# A minibinder against hydroxymyristoyl-ACP dehydratase

The starting design is a 70-residue minibinder that lays its first strand along a strand of hydroxymyristoyl-ACP dehydratase from Pseudomonadota, with a helix covering the adjacent surface. All structures and binding changes here are computational predictions, not observations.

Target: MLMTRGALTDLIPHAGTMCLLDGVLSWDRNRIRCIARSHRDPDNPLRHAGRLAALCGVEYASQAMAVHGGLTGGGTRPAAGYLASLRDLACRVERLDDLVDDLIIEAENLTGEGSRVIYAFSVTAAGRELLNGRAAVVIDAGIADLGAA

Starting design: MKEQRYRIEFILYKSGDKYILTILVYRKENGKWRLYGPSRKAESDDPREVLKQKHLKFFLYFFDKILENQ

Co-folded model of the target and the binder:
């Protein structure tokens, strides 16, 4: 475990139970692997009617991408960004809250150009791929451009 | 368990003094992308406030729709 949850709160704005990740297992310039156990937490803020929908795995991936941006950006909070689209999002389960195994979240930066970065990501448990897809993230310069128009 | 395929678009634009975020979810059905559930919208004078709300509005509203169809 390269980083624990306490260190993660320095890199992302999510606090308390909204910090869904429990640690970073590995990372490099293009990739990150994270671990999470919060899908089993009954106080998980994304639960609705006691259930954590499988598509909530997108938020786990989004937080992993944010942590990766912070780590590659020199270890401080990254530039603000938002998730603009999710494509080829394959989902193979209905819910996450009933999984006994830890979640492994992987994200890989495929390309970056200007204010737009593309990641491929996956969420797995016990070697089973629960969710995978591609995400387009617009970083701070793209947000400022929206204000200028 | 049968694989389901989705596409999600977060469309942010300025209209007058307001910034509007529209969230569209598509599911692949019989080889075609179809809108899945109602669209969700948020708006504010401040674009960063609109973006702060997207995760909560996305999961709360979309979550109800998915579970109702199961």
């Amino acid at each position: 475990m390269l980083m624990t949850r306490g260190a993660l709160t320095d890199l992302i704005p999510h606090a308390g139970t909204m910090c869904l990740l429990d640690g970073v297992l590995s990372w490099d310039r293009n990739r990150i692997r994270c671990i999470a156990r919060s899908h089993r937490d009954p106080d998980n803020p994304l639960r609705h009617a006691g259930r954590l929908a499988a598509l909530c795995g997108v938020e786990y991936a989004s937080q992993a991408m944010a942590v990766h941006g912070g780590l590659t950006g020199g270890g401080t909070r990254p530039a603000a960004g938002y998730l603009a689209s999710l494509r080829d999002l394959a989902c193979r389960v209905e819910r996450l809250d009933d999984l006994v195994d830890d979640l492994i979240i992987e994200a890989e930066n495929l390309t970056g150009e200007g204010s737009r970065v593309i990641y491929a990501f996956s969420v797995t448990a016990a070697g089973r791929e629960l969710l995978n897809g591609r995400a387009a993230v617009v970083i701070d310069a793209g947000i400022a451009d929206l204000g200028a128009a | 368990m049968k694989e389901q395929r989705y596409r999600i678009e977060f469309i942010l634009y300025k209209s007058g003094d307001k910034y509007i975020l529209t969230i569209l979810v598509y599911r692949k059905e019989n080889g075609k992308w179809r809108l899945y559930g109602p669209s969700r919208k948020a708006e504010s004078d401040d674009p960063r406030e609109v973006l702060k709300q997207k995760h909560l509005k996305f999961f709360l509203y979309f979550f109800d729709k998915i579970l109702e169809n199961q």

Binder Q4, Y6, I8 and F10 pair through backbone hydrogen bonds with target C91, L89, L86 and A84. The binder's helix runs from target Y82 past E59 and L55 to H48. Each mutant is compared with its parent, the best design so far, and its changes are carried forward only if it ranks higher.

## The paired strand and its neighbouring helix

In F10R/L12W/L51I, the original F10 rests on target L83 and A84, L12 on target L146, and L51 on target Y82 and I143. The combination greatly weakens predicted affinity. No reliable pose emerges, so there are no new contacts to read. Putting a charge against the nonpolar surface under F10 is a plausible cause.

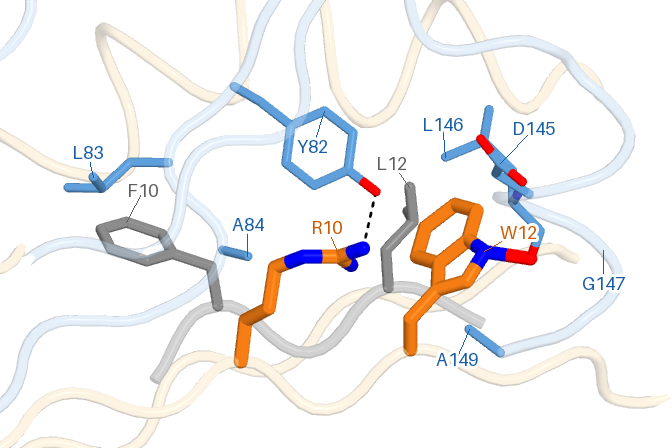
F10R and L12W near target L83, A84 and L146, with old side chains gray, new ones orange and target residues blue. These views use one predicted model apiece and draw its polar contacts as dashes; the text follows the consensus of the predictions, so the two can differ.

P38S/P47V/L60E replaces two prolines with no lasting target contact and a leucine that grazes target H48. Predicted affinity stays about level with the parent. V47 meets target I143 as binder L51 leaves it, while S38 and E60 engage nothing steadily, so this may be an even trade.

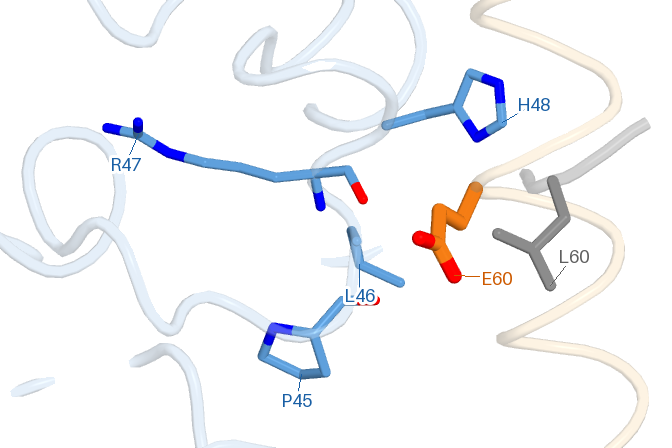
L60E beside target L46 and H48.

Before I8A/K54M/F58M, I8 sits on target L86, K54 lies against target Y82 and hydrogen-bonds to the L83 backbone, and F58 brushes target L55. The modelled complex shows essentially unchanged binding. A8 keeps the pairing and the L86 contact, and both methionines touch only lightly. Binder F10 spreads onto target S85 and L86, perhaps compensating for the smaller side chain.

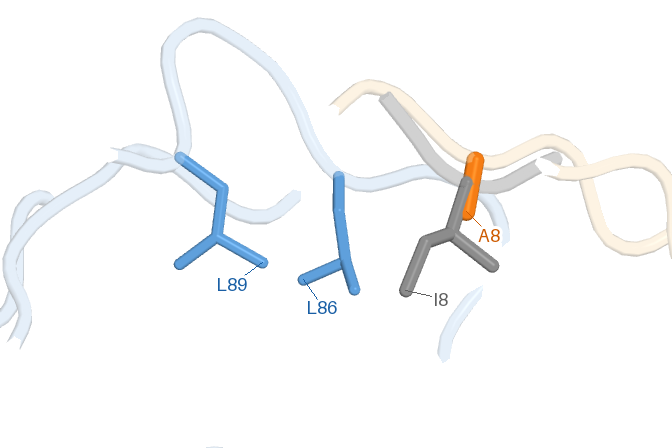
I8A near target L86 and L89.

R7N/P47V/F59Y changes an arginine lying against target R87, the noncontacting proline, and a phenylalanine among target L46, C56 and E59. The prediction puts affinity higher, and this mutant becomes the parent.

Y59 retains the ring's packing, reaches target V58 and hydrogen-bonds to target E59. N7 bonds to the backbone of target D88, as does binder Y6, while V47 has no steady partner. Tyrosine seems suited to a nonpolar pocket edged by a carboxylate, and asparagine removes a positive charge beside target R87. Either could explain the gain.

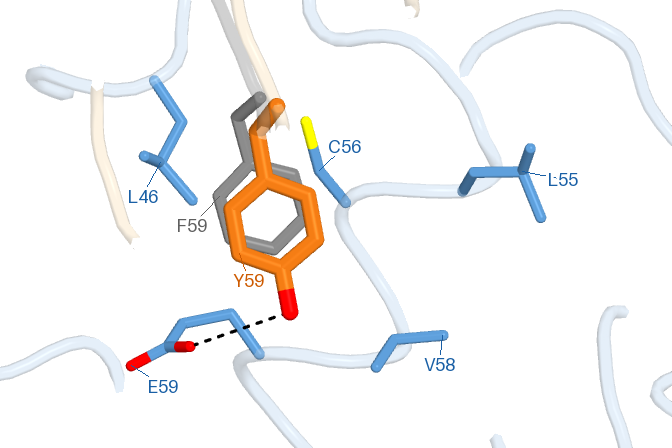
F59Y among target L46, C56, V58 and E59.

## Around target R87, D88 and L55

In E9D/W33Y/L60E, the outgoing E9 forms a salt bridge with target R87, W33 skims target D88, and L60 now leans on target L46 and H48. This form is predicted to grip more tightly, and all three changes pass into the new parent.

D9 keeps the bridge, Y33 hydrogen-bonds to target D88, and the backbone of binder I8 gains a bond to target R87. E60 loses contact. The shorter acid may position the arginine better, and the phenol offers the aspartate a donor, but neither effect is isolated here.

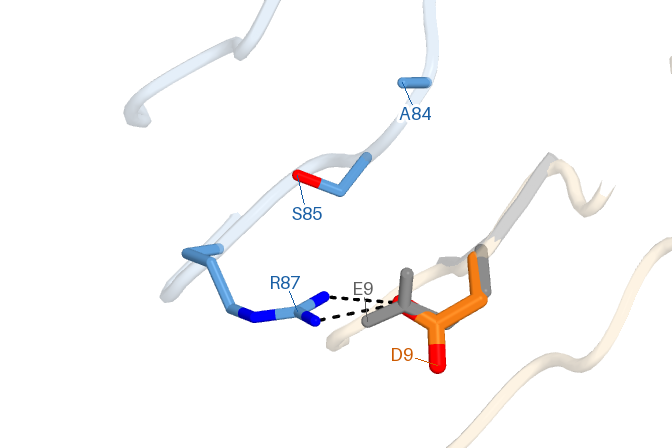
E9D beside target A84, S85 and R87.

R5T/Y19F/L51I removes an arginine that bridges to target D88 but sits near target R92. Y19 grazes target L146, and L51 rests on target Y82. Computed affinity holds roughly steady. T5 still touches D88 and I51 still touches Y82, while F19 is free of the target. Relief of repulsion from R92 may offset the lost salt bridge.

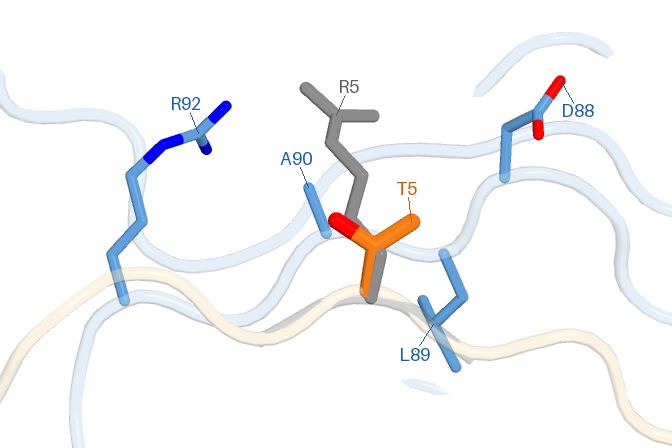
R5T near target D88, A90 and R92.

Y19F/F62V/L67F alters light contacts with target L146 and R51, at binder positions 19 and 67, and the packing of F62 on target L55. It leaves predicted affinity much as it is. V62 lets go, while F19 settles on L146 and F67 on target R51 and A53. The gains and the loss may cancel.

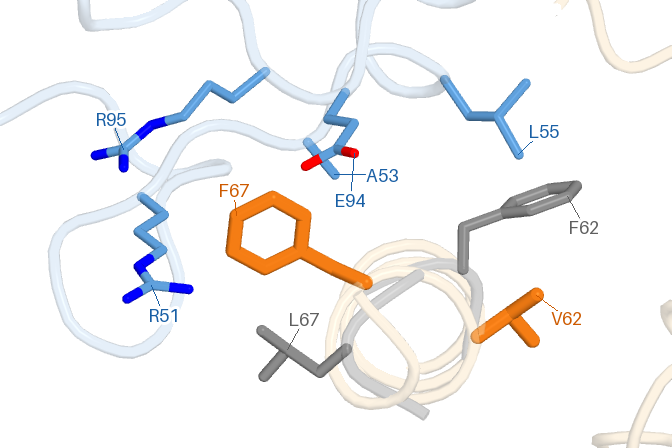
L67F and F62V near target R51, A53 and L55.

Y6S/K14R/Y33P replaces the Y6 ring on target L55 and L89, a lysine with no steady partner, and the tyrosine bonded to target D88. Predicted affinity falls sharply. S6 keeps its backbone bonds but loses the packing, P33 loses contact, and R14 only brushes the target's tail. Binder Q4 also unpairs from target C91. Uncovering the leucines is probably costly, though proline could also distort the binder's third strand.

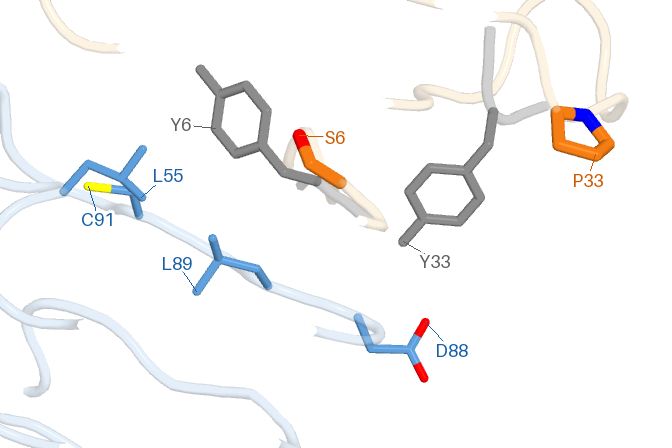
Y6S and Y33P with target L55, D88 and L89.

## The strand's ends and the helix face

In M1G/S39G/F62V, the old M1 lies across target C91, V93 and E94, S39 has no stable contact, and F62 meets target L55. The complex shows about the same predicted binding. Neither glycine engages the target, and this time V62 reaches L55. The methionine and the ring at 62 both look dispensable.

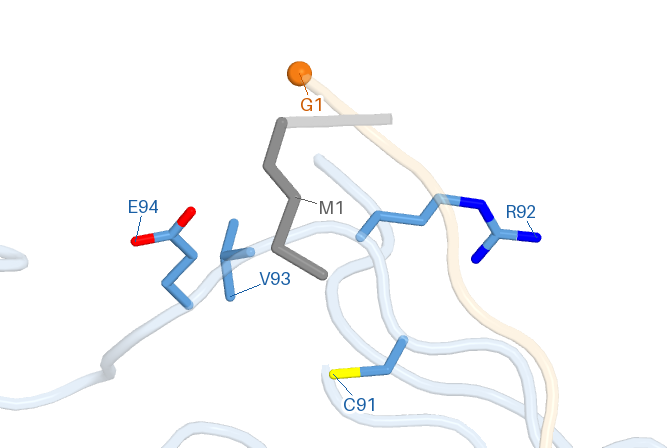
M1G near target C91, V93 and E94.

D9Q/F10Q/Q70E changes the acid bridging to target R87, the ring on target L83, A84 and L86, and the glutamine bonded to target E94. Modelled affinity comes out far lower. Q9 loses the bridge and E70 disengages. Q10 stays paired and bonds to the L83 backbone, but no longer packs against either leucine. A polar bond appears to be poor compensation for the lost packing and charge pairing.

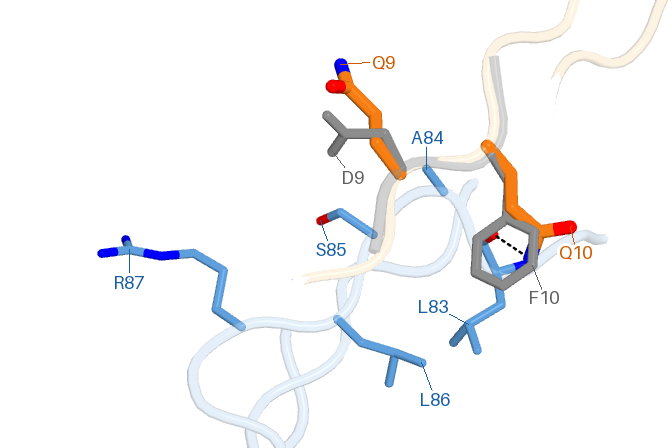
F10Q and D9Q along target L83 to R87.

Going into Q4N/D9E/Y59I, Q4 pairs with target C91, D9 bridges to target R87, and Y59 packs among target L46, C56 and E59, bonding to the last. The mutant is predicted to hold less tightly. N4 and E9 preserve their interactions, but I59 reaches only L46. Isoleucine probably underfills the site, and it has no hydroxyl. The bond from binder I8 to target R87, which arrived with D9, also disappears.

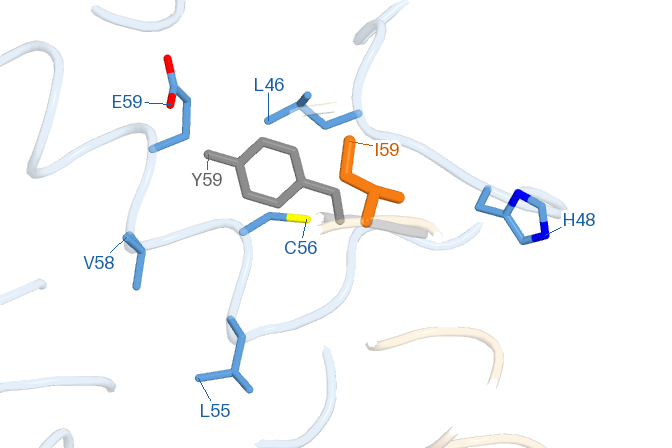
Y59I among target L46, C56 and E59.

Y6K/K14N/F63T replaces the ring on target L55 and L89, the free lysine, and the ring on target H48, R51 and A53. With these introduced, computed affinity drops steeply. The binder cannot be placed with confidence, so contacts offer no explanation, though losing both aromatic groups is a reasonable suspect.

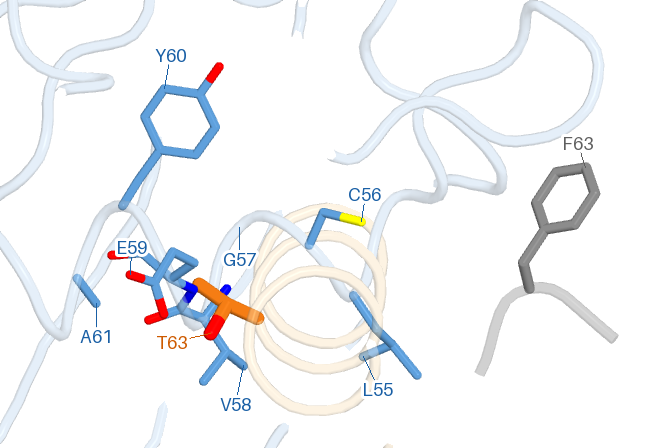
F63T overlaid on the parent's pose, with target L55 to A61.

In N7Y/F63S/D64Y, the parent's N7 bonds to the backbone of target D88, F63 covers target H48, R51 and A53, and D64 has no steady partner. The changes weaken predicted affinity. Y7 lies on target R87 without the bond, S63 and Y64 touch only H48, and binder R5 loses its bridge to D88. A ring at 64 apparently cannot make up for these losses.

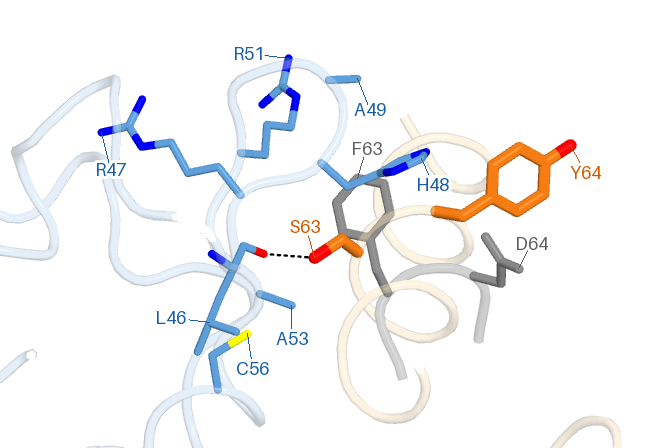
F63S and D64Y near target H48, R51 and A53.

I8W/L12W/F63N enlarges the residues on target L86 and Y82, respectively, and again removes the ring over target H48, R51 and A53. Predicted affinity falls relative to the parent. Yet W8 adds target L55, V58 and L89, W12 adds target L146, and N63 bonds to the target backbone. Elsewhere, binder Y59 loses a hydrogen bond to target E59, and binder L51 and F58 lose packing. The tryptophans may crowd the helix, or the loss of F63 may dominate.

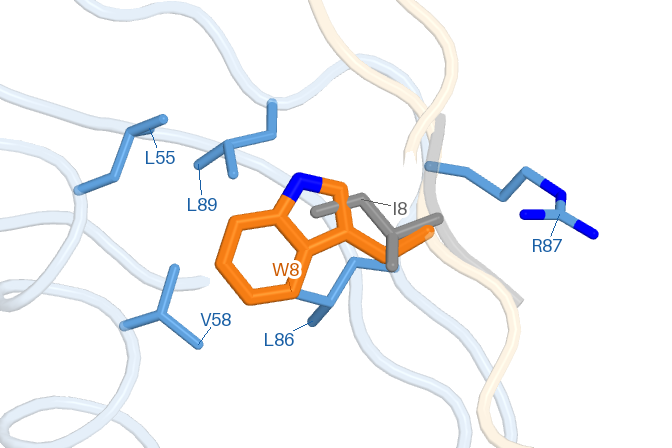
I8W among target L55, V58, L86 and L89.

## The rim and the aromatic centre

Y33W/R34K/K54A changes the tyrosine bonded to target D88, a noncontacting arginine, and a lysine that now only grazes target Y82 and L83. Modelled binding is about unchanged. W33 merely skims D88, and the other two make no lasting contact. This suggests the Y33 bond contributes little, pointing tentatively toward D9 for the earlier gain.

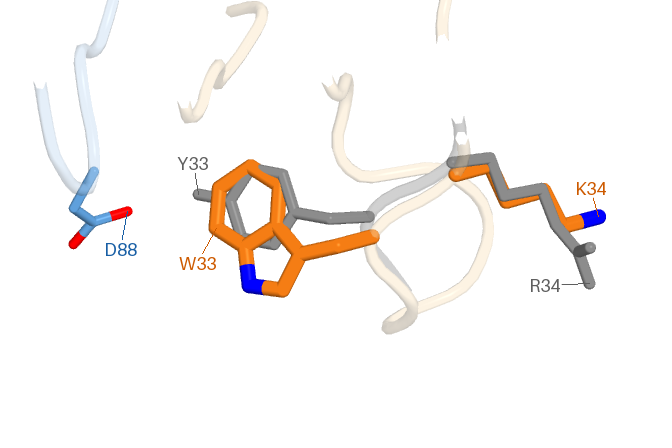
Y33W and R34K near target D88.

Before E3V/Q4F/Y19E, E3 touches target A90 and bridges to target R92, Q4 pairs with target C91, and Y19 brushes target L146. It would seem from the prediction that affinity ends up lower. V3 touches R92 without a charge to offer, F4 keeps the pairing, and E19 has no partner. The lost salt bridge is the likeliest cause.

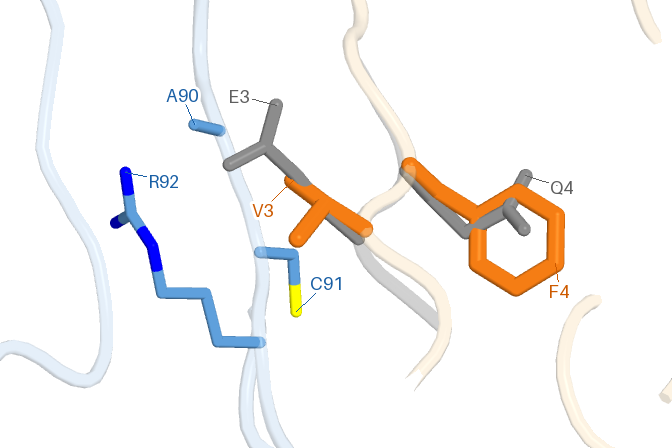
E3V and Q4F beside target A90, C91 and R92.

E3D/Y59K/Q70G alters that same bridge, the tyrosine bonded to target E59, and the glutamine bonded to target E94. This form is expected to grip less tightly. D3 retains the bridge and G70 loses contact. K59 touches target L46 and bonds to the backbone of target P45 and R47, while it is binder K54 that pairs with target E59. A flexible cation seems a poor replacement for the ring, even near an acid.

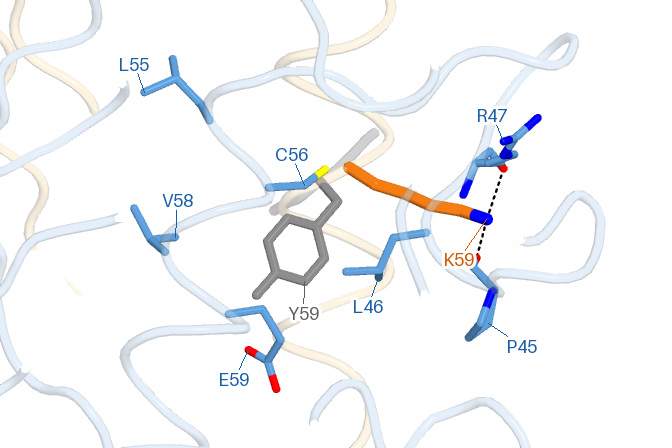
Y59K with target P45, L46, R47 and E59.

M1L/Y6D/F10Y changes the methionine over target C91, V93 and E94, the ring on target L55 and L89, and the ring on target L83, A84 and L86. Predicted affinity falls a long way, and no dependable pose remains. Aspartate against leucines is the probable problem, consistent with the serine and lysine mutants at 6, although the added hydroxyl at 10 may contribute.

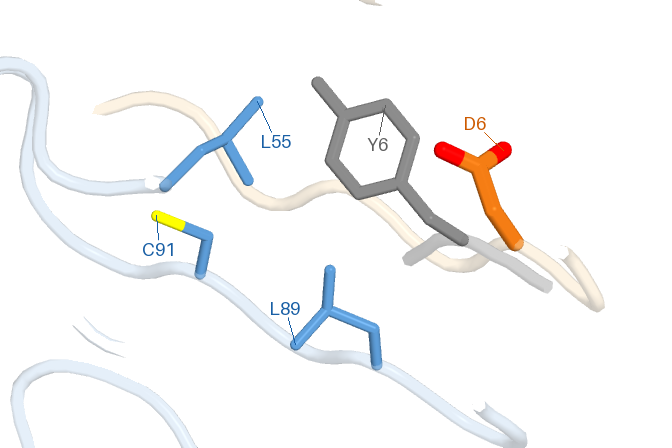
Y6D near target L55, L89 and C91.

## The interface as a whole

The best design carries R7N/E9D/W33Y/P47V/F59Y/L60E. It is predicted to bind far better than the start, with a confidently modelled interface.

Final design: MKEQRYNIDFILYKSGDKYILTILVYRKENGKYRLYGPSRKAESDDVREVLKQKHLKFYEYFFDKILENQ

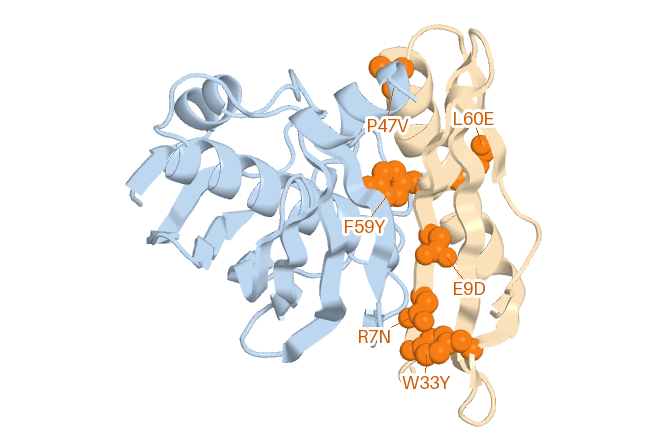
The final complex, with the target pale blue, the binder pale orange and side chains that differ from the start as orange spheres.

The predictions favor a binder strand paired along target A84 to C91, with Y6 and F10 covering the target's leucines. On the helix, they favor tyrosine at 59, which both packs and bonds to target E59, and phenylalanine at 63 against target H48, R51 and A53. Around this core, they favor acids at binder positions 3 and 9, facing target R92 and R87, and asparagine at 7. Since changes always come in groups, these assignments are inferences.

Binder positions 1, 5, 54, 62 and 67 tolerate the substitutions tried. The things to avoid are small, polar or charged replacements for the rings at 6, 10 and 63, nonaromatic residues at 59, and removal of the acids facing the target's arginines. In these models, extra bulk or hydrogen bonds elsewhere do not repay the loss of one of those rings.